# Minibinder variants against a non-ribosomal peptide synthetase module

The target is a non-ribosomal peptide synthetase module from Aneurinibacillus, possibly a single domain of it.

Target sequence: MQPNVATIRGVCDNFQAPQERTDDVYRIVEEAKSRSEITVEEKKTMQGTLLLGFYTEHGVFRLVVQAGLPIKGRLYINGITEEEMMSNPLIRLFYGSIYLMGASGMLRLYEEGVSRDIHFREGRIYESNGLGEEKELSNILVDQYIDRQILEGRINYLLEKLNDCMIHNKEPHVHIIKQELCLLTDQWNELQNY

Starting binder: MTYEEVMALAAKELRDEVTRRVRKVWDRNQGSAYGLAFLEIKHEVEGYLYNFVFIIEGAELLPSGSLDVTFDVDIESEIPASEAN

Folding the sequences together gives this model.
């Protein structure tokens, strides 16, 4: 049976991550290489810029790593259903990159001419409800899409950020970071059992 | 020529080709070129074949209907043209 199910087109043109996270890019490359559905292209220019392409049947995710500049990323995907979004290897890689590198940007999804926006800010993911309210989705996505290696990288990043915030007495930020670390540590422990 | 001069020449000479390739993606993606973070064009300059890389910074549709593409240029590889097949 071939259902007439609507498919999704997704674009992200403003993925940016802090230049300090360049070493974490190699973790994304390793994750992508572990997935048979993803073709990885890796090139370096004469000026030392790293160019990465992650290709699947339904799309492409590209990263550009230039010395001294934010890491830039762009995603295009087309022809997947809403059901397939949860298991799509490129979408999983994209979300993993957001978490691991603390990326900011916006993913716009189109389905039958209607769009919705998924915002991400410093690795936290939010969906707008059409009334100007945003709902954070990070916990749900962490539970369903984050591989062990990416989860470990996110925990390490937050521990570094926590230390900086404690040194500079940024108490509200400390509280928020501790809450996320508790959640991720619980997930880490659960993954060790499976 | 220095690599800086070669890249500047490529930016000038290949602007139309870069724009055409970005426009093709733009039209296919219904007004977005942004899955195209970079593109590569092989082009000969003064006896050398270069694989130029155009890092796409943005694209804007002008009132005229033309696409204005902002990019940076780099070089991935260089070989003597006599060795190219």
């Amino acid at each position: 049976m071939q259902p007439n199910v609507a498919t999704i087109r997704g674009v992200c043109d403003n993925f940016q991550a802090p230049q300090e996270r360049t070493d974490d890019v190699y973790r994304i490359v390793e994750e992508a290489k572990s997935r048979s559905e993803i073709t990885v292209e890796e090139k370096k220019t004469m000026q030392g810029t790293l160019l990465l392409g992650f290709y699947t049947e339904h799309g492409v995710f590209r990263l550009v790593v230039q010395a001294g500049l934010p890491i830039k990323g762009r995603l295009y995907i087309n022809g997947i259903t809403e059901e397939e979004m949860m298991s799509n290897p490129l979408i999983r890689l994209f979300y993993g990159s957001i978490y691991l590198m603390g990326a900011s940007g916006m993913l716009r999804l189109y389905e039958e001419g209607v769009s919705r926006d998924i915002h991400f800010r410093e690795g936290r993911i939010y969906e707008s409800n059409g009334l100007g309210e945003e709902k954070e989705l990070s916990n749900i996505l962490v539970d369903q899409y984050i591989d062990r290696q990416i989860l470990e990288g996110r925990i390490n990043y937050l521990l570094e950020k926590l230390n900086d915030c404690m040194i500079h007495n940024k108490e509200p930020h400390v509280h928020i970071i501790k809450q996320e670390l508790c959640l991720l540590t619980d997930q880490w422990n659960e993954l060790q059992n499976y | 020529m220095t690599y800086e001069e070669v890249m500047a020449l490529a930016a000038k000479e290949l602007r139309d080709e870069v724009t055409r390739r970005v426009r093709k993606v733009w039209d296919r993606n219904q007004g977005s070129a942004y899955g195209l973070a970079f593109l590569e064009i092989k082009h000969e300059v003064e006896g050398y074949l270069y694989n130029f890389v155009f890092i796409i910074e943005g694209a804007e549709l002008l009132p005229s209907g033309s696409l204005d593409v902002t990019f940076d240029v780099d070089i991935e590889s260089e070989i003597p043209a006599s060795e190219a097949n």

Every structure and effect described here is a computed prediction, not a measurement.

## The binder's loop and first two strands

Design 1 makes two swaps in the starting binder's loop, Tyr34Phe and Ala37Ile. Predicted binding is greatly reduced. In the starting complex, Tyr34 rests against target Asp13, and Ala37 sits against target Arg62 and Arg74. The variant cannot be placed reliably on the target, so its contacts are unknown. A branched isoleucine may crowd the arginines, or the missing tyrosine hydroxyl may matter, but this design cannot separate the two. Neither swap is kept.

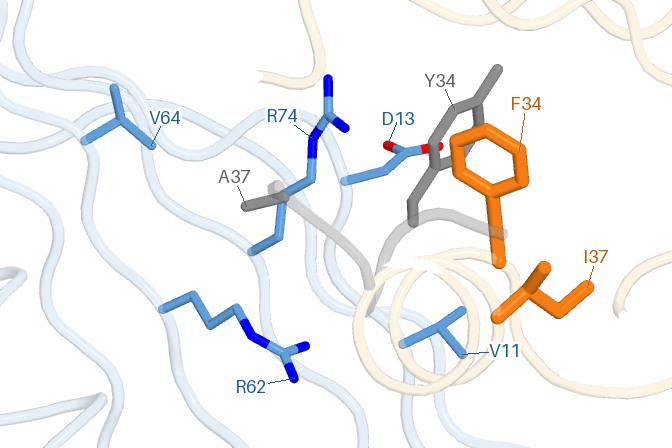
Tyr34Phe and Ala37Ile laid onto the earlier pose, with old side chains gray, new ones orange, and target residues including Asp13, Arg62 and Arg74 blue. These views use one predicted model apiece and draw its polar contacts as dashes; the discussion ignores those that don't recur across predictions.

Design 2 puts Leu36Glu into the same loop and comes out ahead in the prediction. Leu36 makes a backbone hydrogen bond to target Arg74, whereas the glutamate forms a salt bridge with target Arg62. An acid plausibly suits this positively charged patch, though other contacts shift too. The backbone hydrogen bond to Arg62 passes from binder Gly35 to Phe38, binder Asp74 gains a hydrogen bond to the backbone of target Gln47, and binder Glu57 loses its backbone bond to Arg74. This becomes the best design so far.

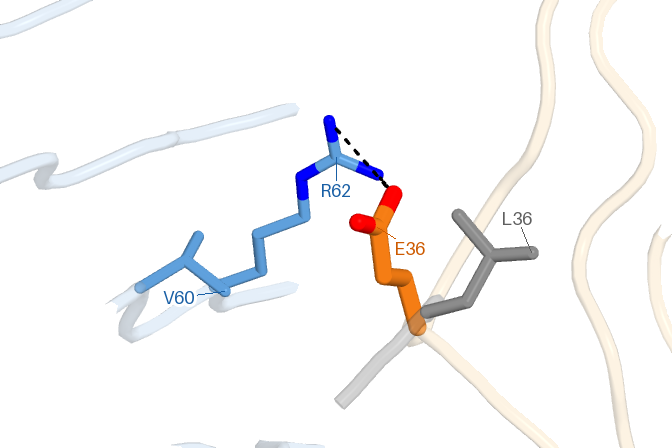
Leu36Glu beside target Val60 and Arg62.

Design 3 adds Gly35Val in the loop and Ile55Leu in the second strand. Predicted binding is essentially unchanged. Gly35 only grazes target Asp13 and Arg74, and valine likewise only brushes Arg74. Ile55 lies against target Val64 and Gln66, while leucine meets these and target Leu51 more loosely. Binder Tyr34 also moves from target Asp13 to Val11 and Tyr76. The looser strand contact and the rearranged loop may offset each other, or both may matter little. The pair is not carried forward.

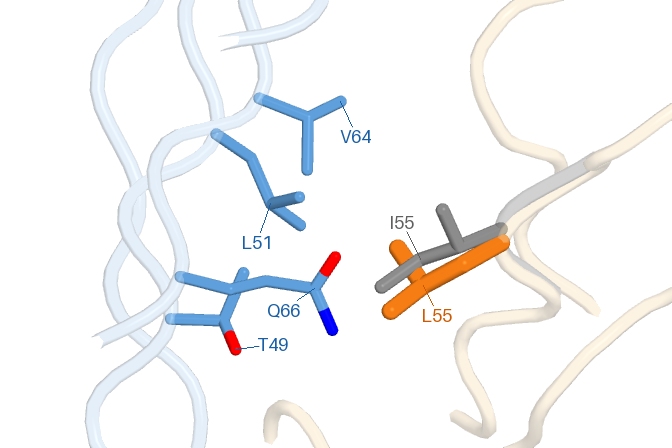
Ile55Leu among target Thr49, Leu51, Val64 and Gln66.

Design 4 makes the swap Phe38Trp in the first strand, and predicted binding is improved. Phenylalanine sits against target Leu51, Arg62 and Val64, with a backbone hydrogen bond to Arg62. Tryptophan keeps all of this and also reaches target Leu52, while binder Glu36 gains a backbone hydrogen bond to target Arg74. The larger ring probably covers more of this mostly nonpolar patch on the target's strands. The best design so far now carries Glu36 and Trp38.

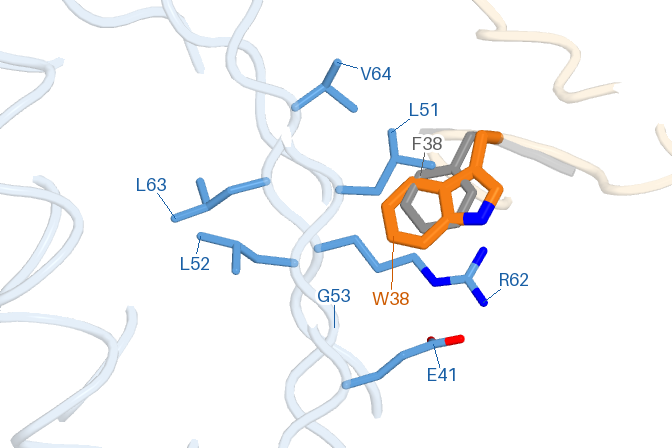
Phe38Trp with target residues including Leu51, Leu52, Arg62 and Val64.

Design 5 shortens an acid in the same strand with Glu40Asp, which is predicted to be very harmful. Glu40 forms a salt bridge with target Lys43 while lying close to the like charge of target Glu41. No dependable complex emerges for the variant. Aspartate has the same charge but one methylene less, so it may be unable to reach the lysine while staying clear of the neighbouring acid. The binder keeps Glu40.

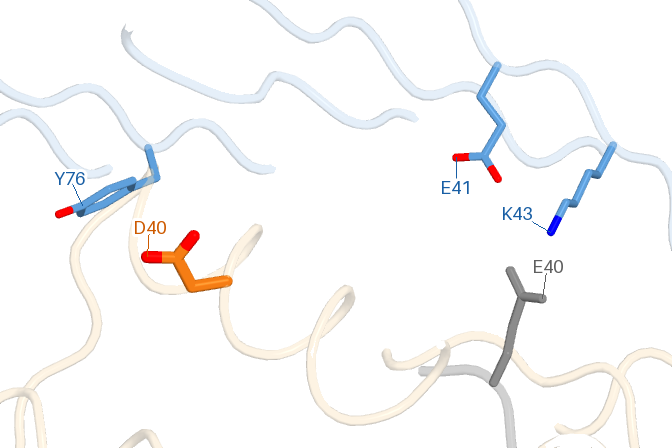
Glu40Asp laid onto the earlier pose, with target Glu41, Lys43 and Tyr76.

Design 6 applies Glu36Leu, restoring the starting residue now that Trp38 is present. Predicted binding stays about the same. The salt bridge to target Arg62 and the backbone bond to target Arg74 disappear, and leucine makes only glancing contact with Arg62. The backbone hydrogen bond to Arg62 returns from binder Trp38 to Gly35. The glutamate's advantage in design 2 therefore seems to depend on its surroundings, since alongside tryptophan either residue serves. The best design so far still has Glu36.

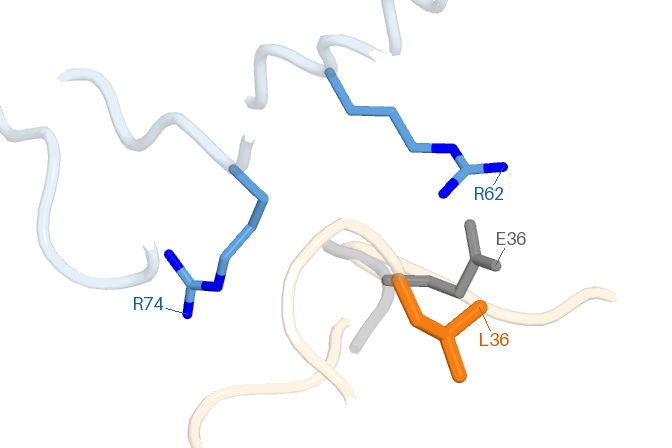
Glu36Leu next to target Arg62 and Arg74.

## Around target Lys43 and the binder's loop

Design 7 combines Ser32Thr in the loop with Glu76Trp in the third strand. It comes out far behind in the prediction. Ser32 lightly brushes target Asp13 and Tyr110, and threonine finds no consistent partner. Tryptophan lies against target Lys43 as the glutamate does, but the hydrogen bonds from binder Val73 to target Gln47 and from binder Asp74 to the Gln47 backbone are lost. Replacing an acid with a bulky ring beside a lysine could unsettle the strand, although this design cannot assign the loss to either swap. Both are dropped.

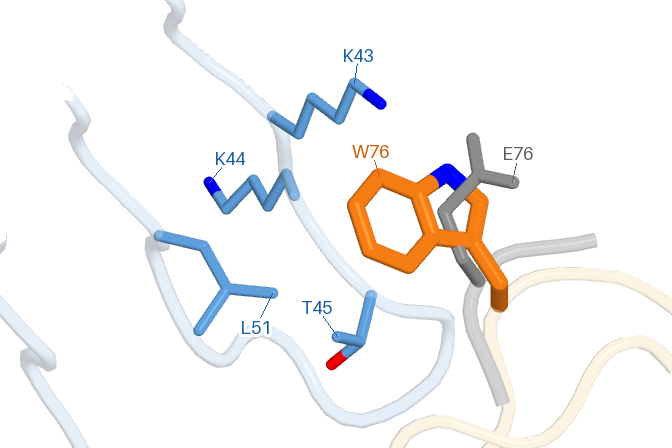
Glu76Trp with target Lys43, Lys44, Thr45 and Leu51.

Design 8 enlarges a second-strand residue with Val53Phe, and predicted binding is sharply reduced. Valine contacts target Leu51. Phenylalanine keeps that contact and extends to target Lys43 and Thr45, but binder Ile55 comes away from target Val64. The ring may act as a wedge, touching more of the target itself while lifting its neighbour off the surface. Val53 stays.

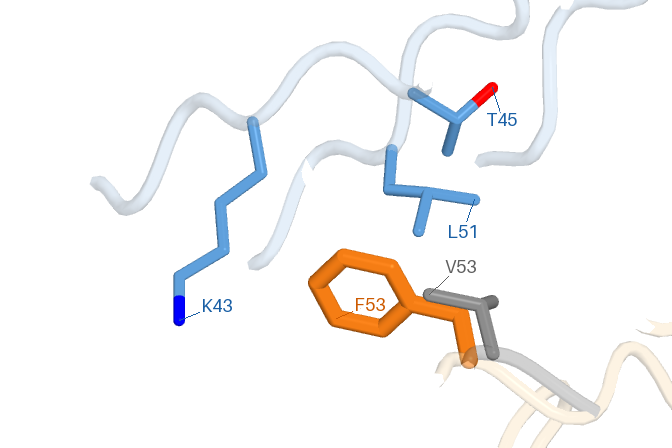
Val53Phe beside target Lys43, Thr45 and Leu51.

Design 9 introduces Gly35Tyr in the loop. The swap is predicted to be strongly harmful. In this comparison the glycine makes a backbone hydrogen bond to target Arg74, and the tyrosine variant has no trustworthy placement. Valine is tolerated here as part of design 3, so a strict need for glycine is unlikely. More probably, the loop has no room for a large aromatic ring at this position. Gly35 is retained.

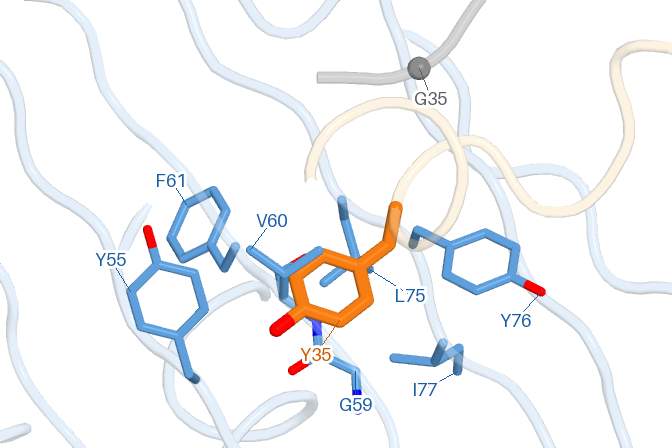
Gly35Tyr laid onto the earlier pose, with target residues including Tyr55, Val60, Leu75 and Tyr76.

Design 10 pairs two loop swaps, Tyr34Gly and Glu36Leu. Predicted binding is improved. Tyr34 rests against target Asp13 and Arg74, whereas glycine only skims these and target Val11, Cys12 and Tyr76. Leu36 gives up the glutamate's salt bridge and backbone bond, staying in light contact with target Arg62 and Arg74. The backbone bond to Arg62 again moves from binder Trp38 to Gly35. In the third strand, binder Asp72 gains a hydrogen bond to target Gln66, and binder Asp74 gains one to target Thr49.

Glu36Leu alone is neutral in design 6, which points to Tyr34Gly, by itself or together with the leucine. Removing the ring may let the loop relax and the strands settle more closely on the target. The best design so far now has Gly34, Leu36 and Trp38.

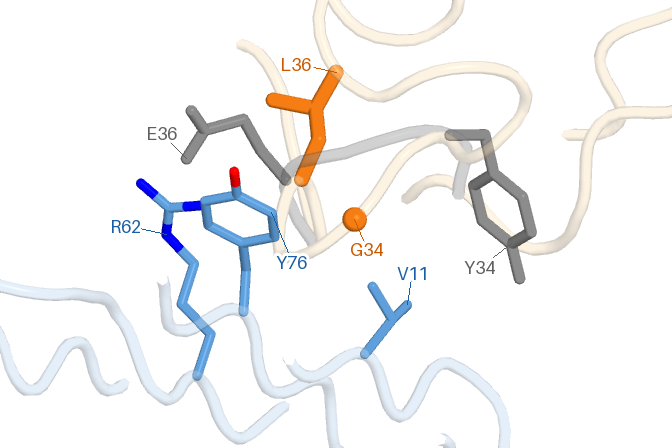
Tyr34Gly and Glu36Leu, with the old binder laid onto the new pose near target Val11, Arg62 and Tyr76.

## The third strand and the patch around target Arg74

Design 11 makes the swaps Ser32Arg in the loop and Ile75Tyr in the third strand, and falls far behind in the prediction. Ser32 has only faint contact with target Val11 and Asp13. Ile75 lies against target Met46, and their backbones share a hydrogen bond. The variant's position on the target is too uncertain to read. Tyrosine could disturb the backbone pairing, or arginine could be unwelcome in a loop that already faces target arginines. Neither swap is carried forward.

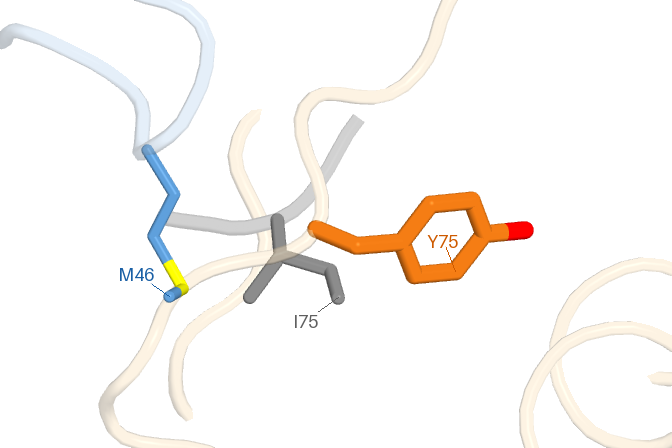
Ile75Tyr laid onto the earlier pose beside target Met46.

Design 12 places Glu78Tyr farther along the third strand. It is predicted to be harmless, with no real gain. Glutamate hardly reaches target Met46, while tyrosine settles against it, but binder Asp74 loses its hydrogen bond to target Thr49. The added nonpolar contact may simply balance the lost polar one. The best design so far keeps Glu78.

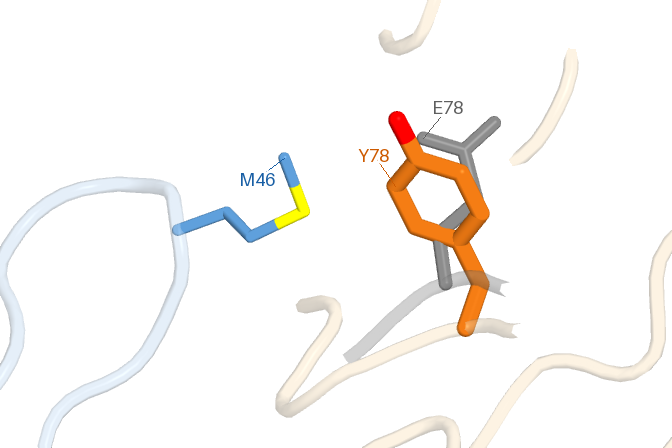
Glu78Tyr next to target Met46.

Design 13 changes the loop with Ala33Leu, and predicted binding is greatly reduced. Alanine only grazes target Arg74, and the leucine variant yields no reliable complex. So slight a contact does not explain the loss, though the loop may need a small residue here to hold its shape. Ala33 remains.

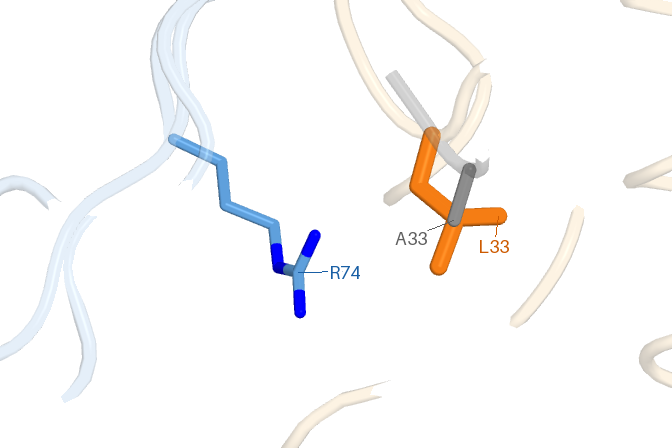
Ala33Leu laid onto the earlier pose near target Arg74.

Design 14 shortens a second-strand acid with Glu57Asp. The prediction puts it level with the best design so far. Either acid forms a salt bridge with target Lys72. The variant also gains a hydrogen bond from binder Gln30 to target Arg9 and a backbone bond from binder Leu36 to target Arg74, without a net benefit. In contrast to binder position 40, this site apparently lets a shorter side chain reach its lysine. The swap is not kept.

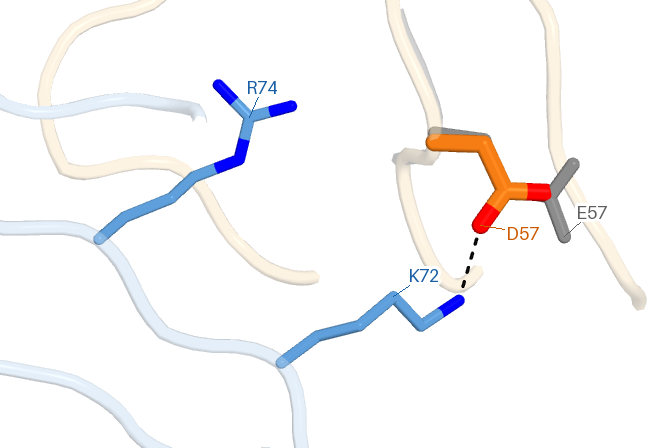
Glu57Asp with target Lys72 and Arg74.

Design 15 makes the third-strand swap Glu76Trp on its own. Predicted binding is sharply reduced. Glu76 sits loosely by target Lys44 and Thr45, but tryptophan turns up against target Arg62 and Arg74, which normally face the binder's loop. Binder Ile55 leaves target Gln66, binder Asp74 loses its bond to the backbone of target Gln47, and binder Glu40 moves away from target Glu41. These changes suggest that the binder as a whole sits differently. The same swap could account for the loss in design 7, although the loop sequence differs there. Glu76 stays.

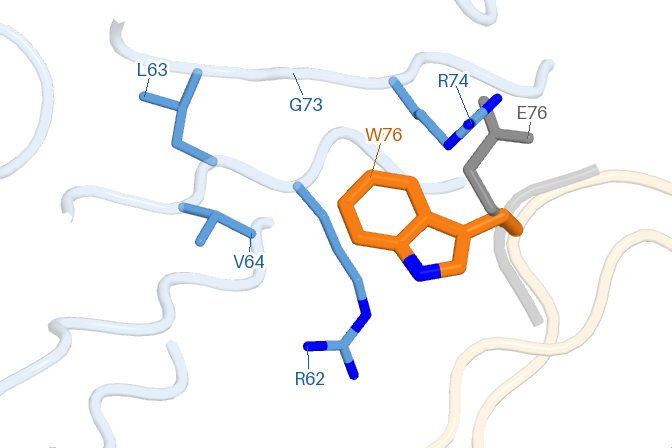
Glu76Trp, with the old binder laid onto the new pose near target residues including Arg62, Val64 and Arg74.

Design 16 removes two third-strand acids with Asp72Ala and Glu78Ser, and comes out behind in the prediction. Asp72 hydrogen-bonds to target Gln66, while alanine has no lasting contact with the target. At binder position 78, serine brushes target Met46 as lightly as glutamate does. The lost hydrogen bond is the more visible explanation, but neither swap is tested alone. Both are set aside.

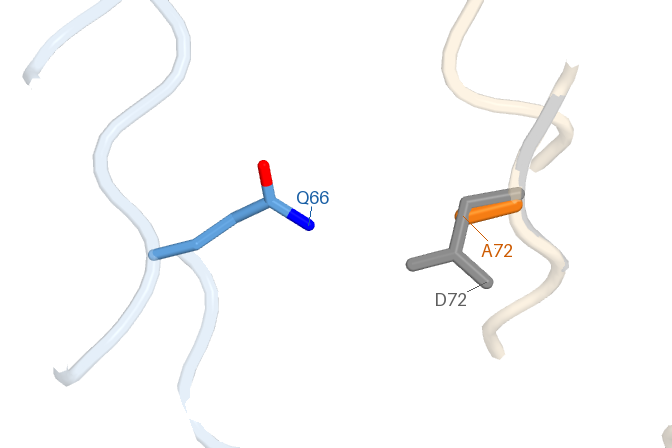
Asp72Ala beside target Gln66.

Design 17 exchanges one isomer for another with Ile75Leu, also in the third strand. Predicted binding is reduced. Leucine preserves both the side-chain contact and the backbone pairing with target Met46, yet binder Ile55 and Asp72 lose their hold on target Gln66. Isoleucine branches next to the backbone and favors an extended strand, so it may keep this part of the sheet better aligned. Ile75 is retained.

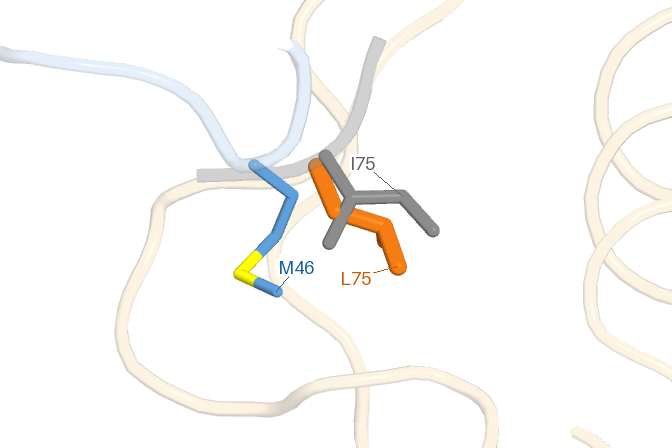
Ile75Leu alongside target Met46.

Design 18 puts an acid in the loop with Ala37Glu, which is predicted to be very harmful. Alanine fits against target Arg62 and Arg74, whereas glutamate contacts only Arg74 and forms no salt bridge. The backbone bonds from binder Gly35 to Arg62 and from binder Ile56 to Arg74 are lost, as is the contact of binder Asn29 with target Tyr76. A new hydrogen bond from binder Ser32 to target Asp13 and a contact between binder Glu76 and target Lys43 do not compensate. Fit seems to matter more than complementary charge here, which is also consistent with the loss in design 1, where isoleucine occupies this position. Ala37 stays.

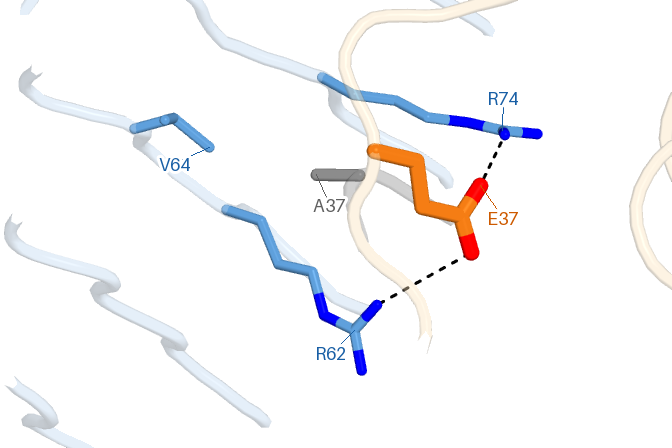
Ala37Glu among target Arg62, Val64 and Arg74.

## The whole interface

The best design overall is design 10. It differs from the start by Tyr34Gly and Phe38Trp, since position 36 has returned to leucine. It comes out far ahead of the start in the prediction, and its interface is modelled with confidence.

Final binder: MTYEEVMALAAKELRDEVTRRVRKVWDRNQGSAGGLAWLEIKHEVEGYLYNFVFIIEGAELLPSGSLDVTFDVDIESEIPASEAN

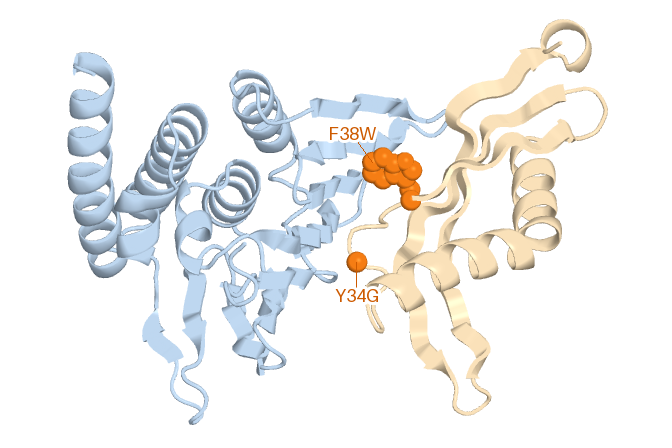
The whole final complex, with the target pale blue, the binder pale orange, and the side chains that differ from the start as orange spheres.

The predictions favor a binder that covers the target's nonpolar patch at Leu51, Leu52 and Val64 with a large aromatic residue, Trp38, supported by aliphatic side chains at positions 53 and 55. Around this patch they favor acids: a full-length glutamate at 40 for target Lys43, either acid at 57 for target Lys72, and probably aspartate at 72 for target Gln66. Binder Ile75 pairs with target Met46 and fares better than leucine. Binder Asp74, which is never varied, hydrogen-bonds to target Thr45, Gln47 and Thr49.

In the loop facing target Arg62 and Arg74, the predictions favor small residues, with alanine at 33 and 37 and glycine at 34 and 35, while position 36 can take leucine or glutamate. They disfavor aromatic bulk at binder positions 35, 53 and 76, larger side chains at 33 and 37, and a shortened acid at 40.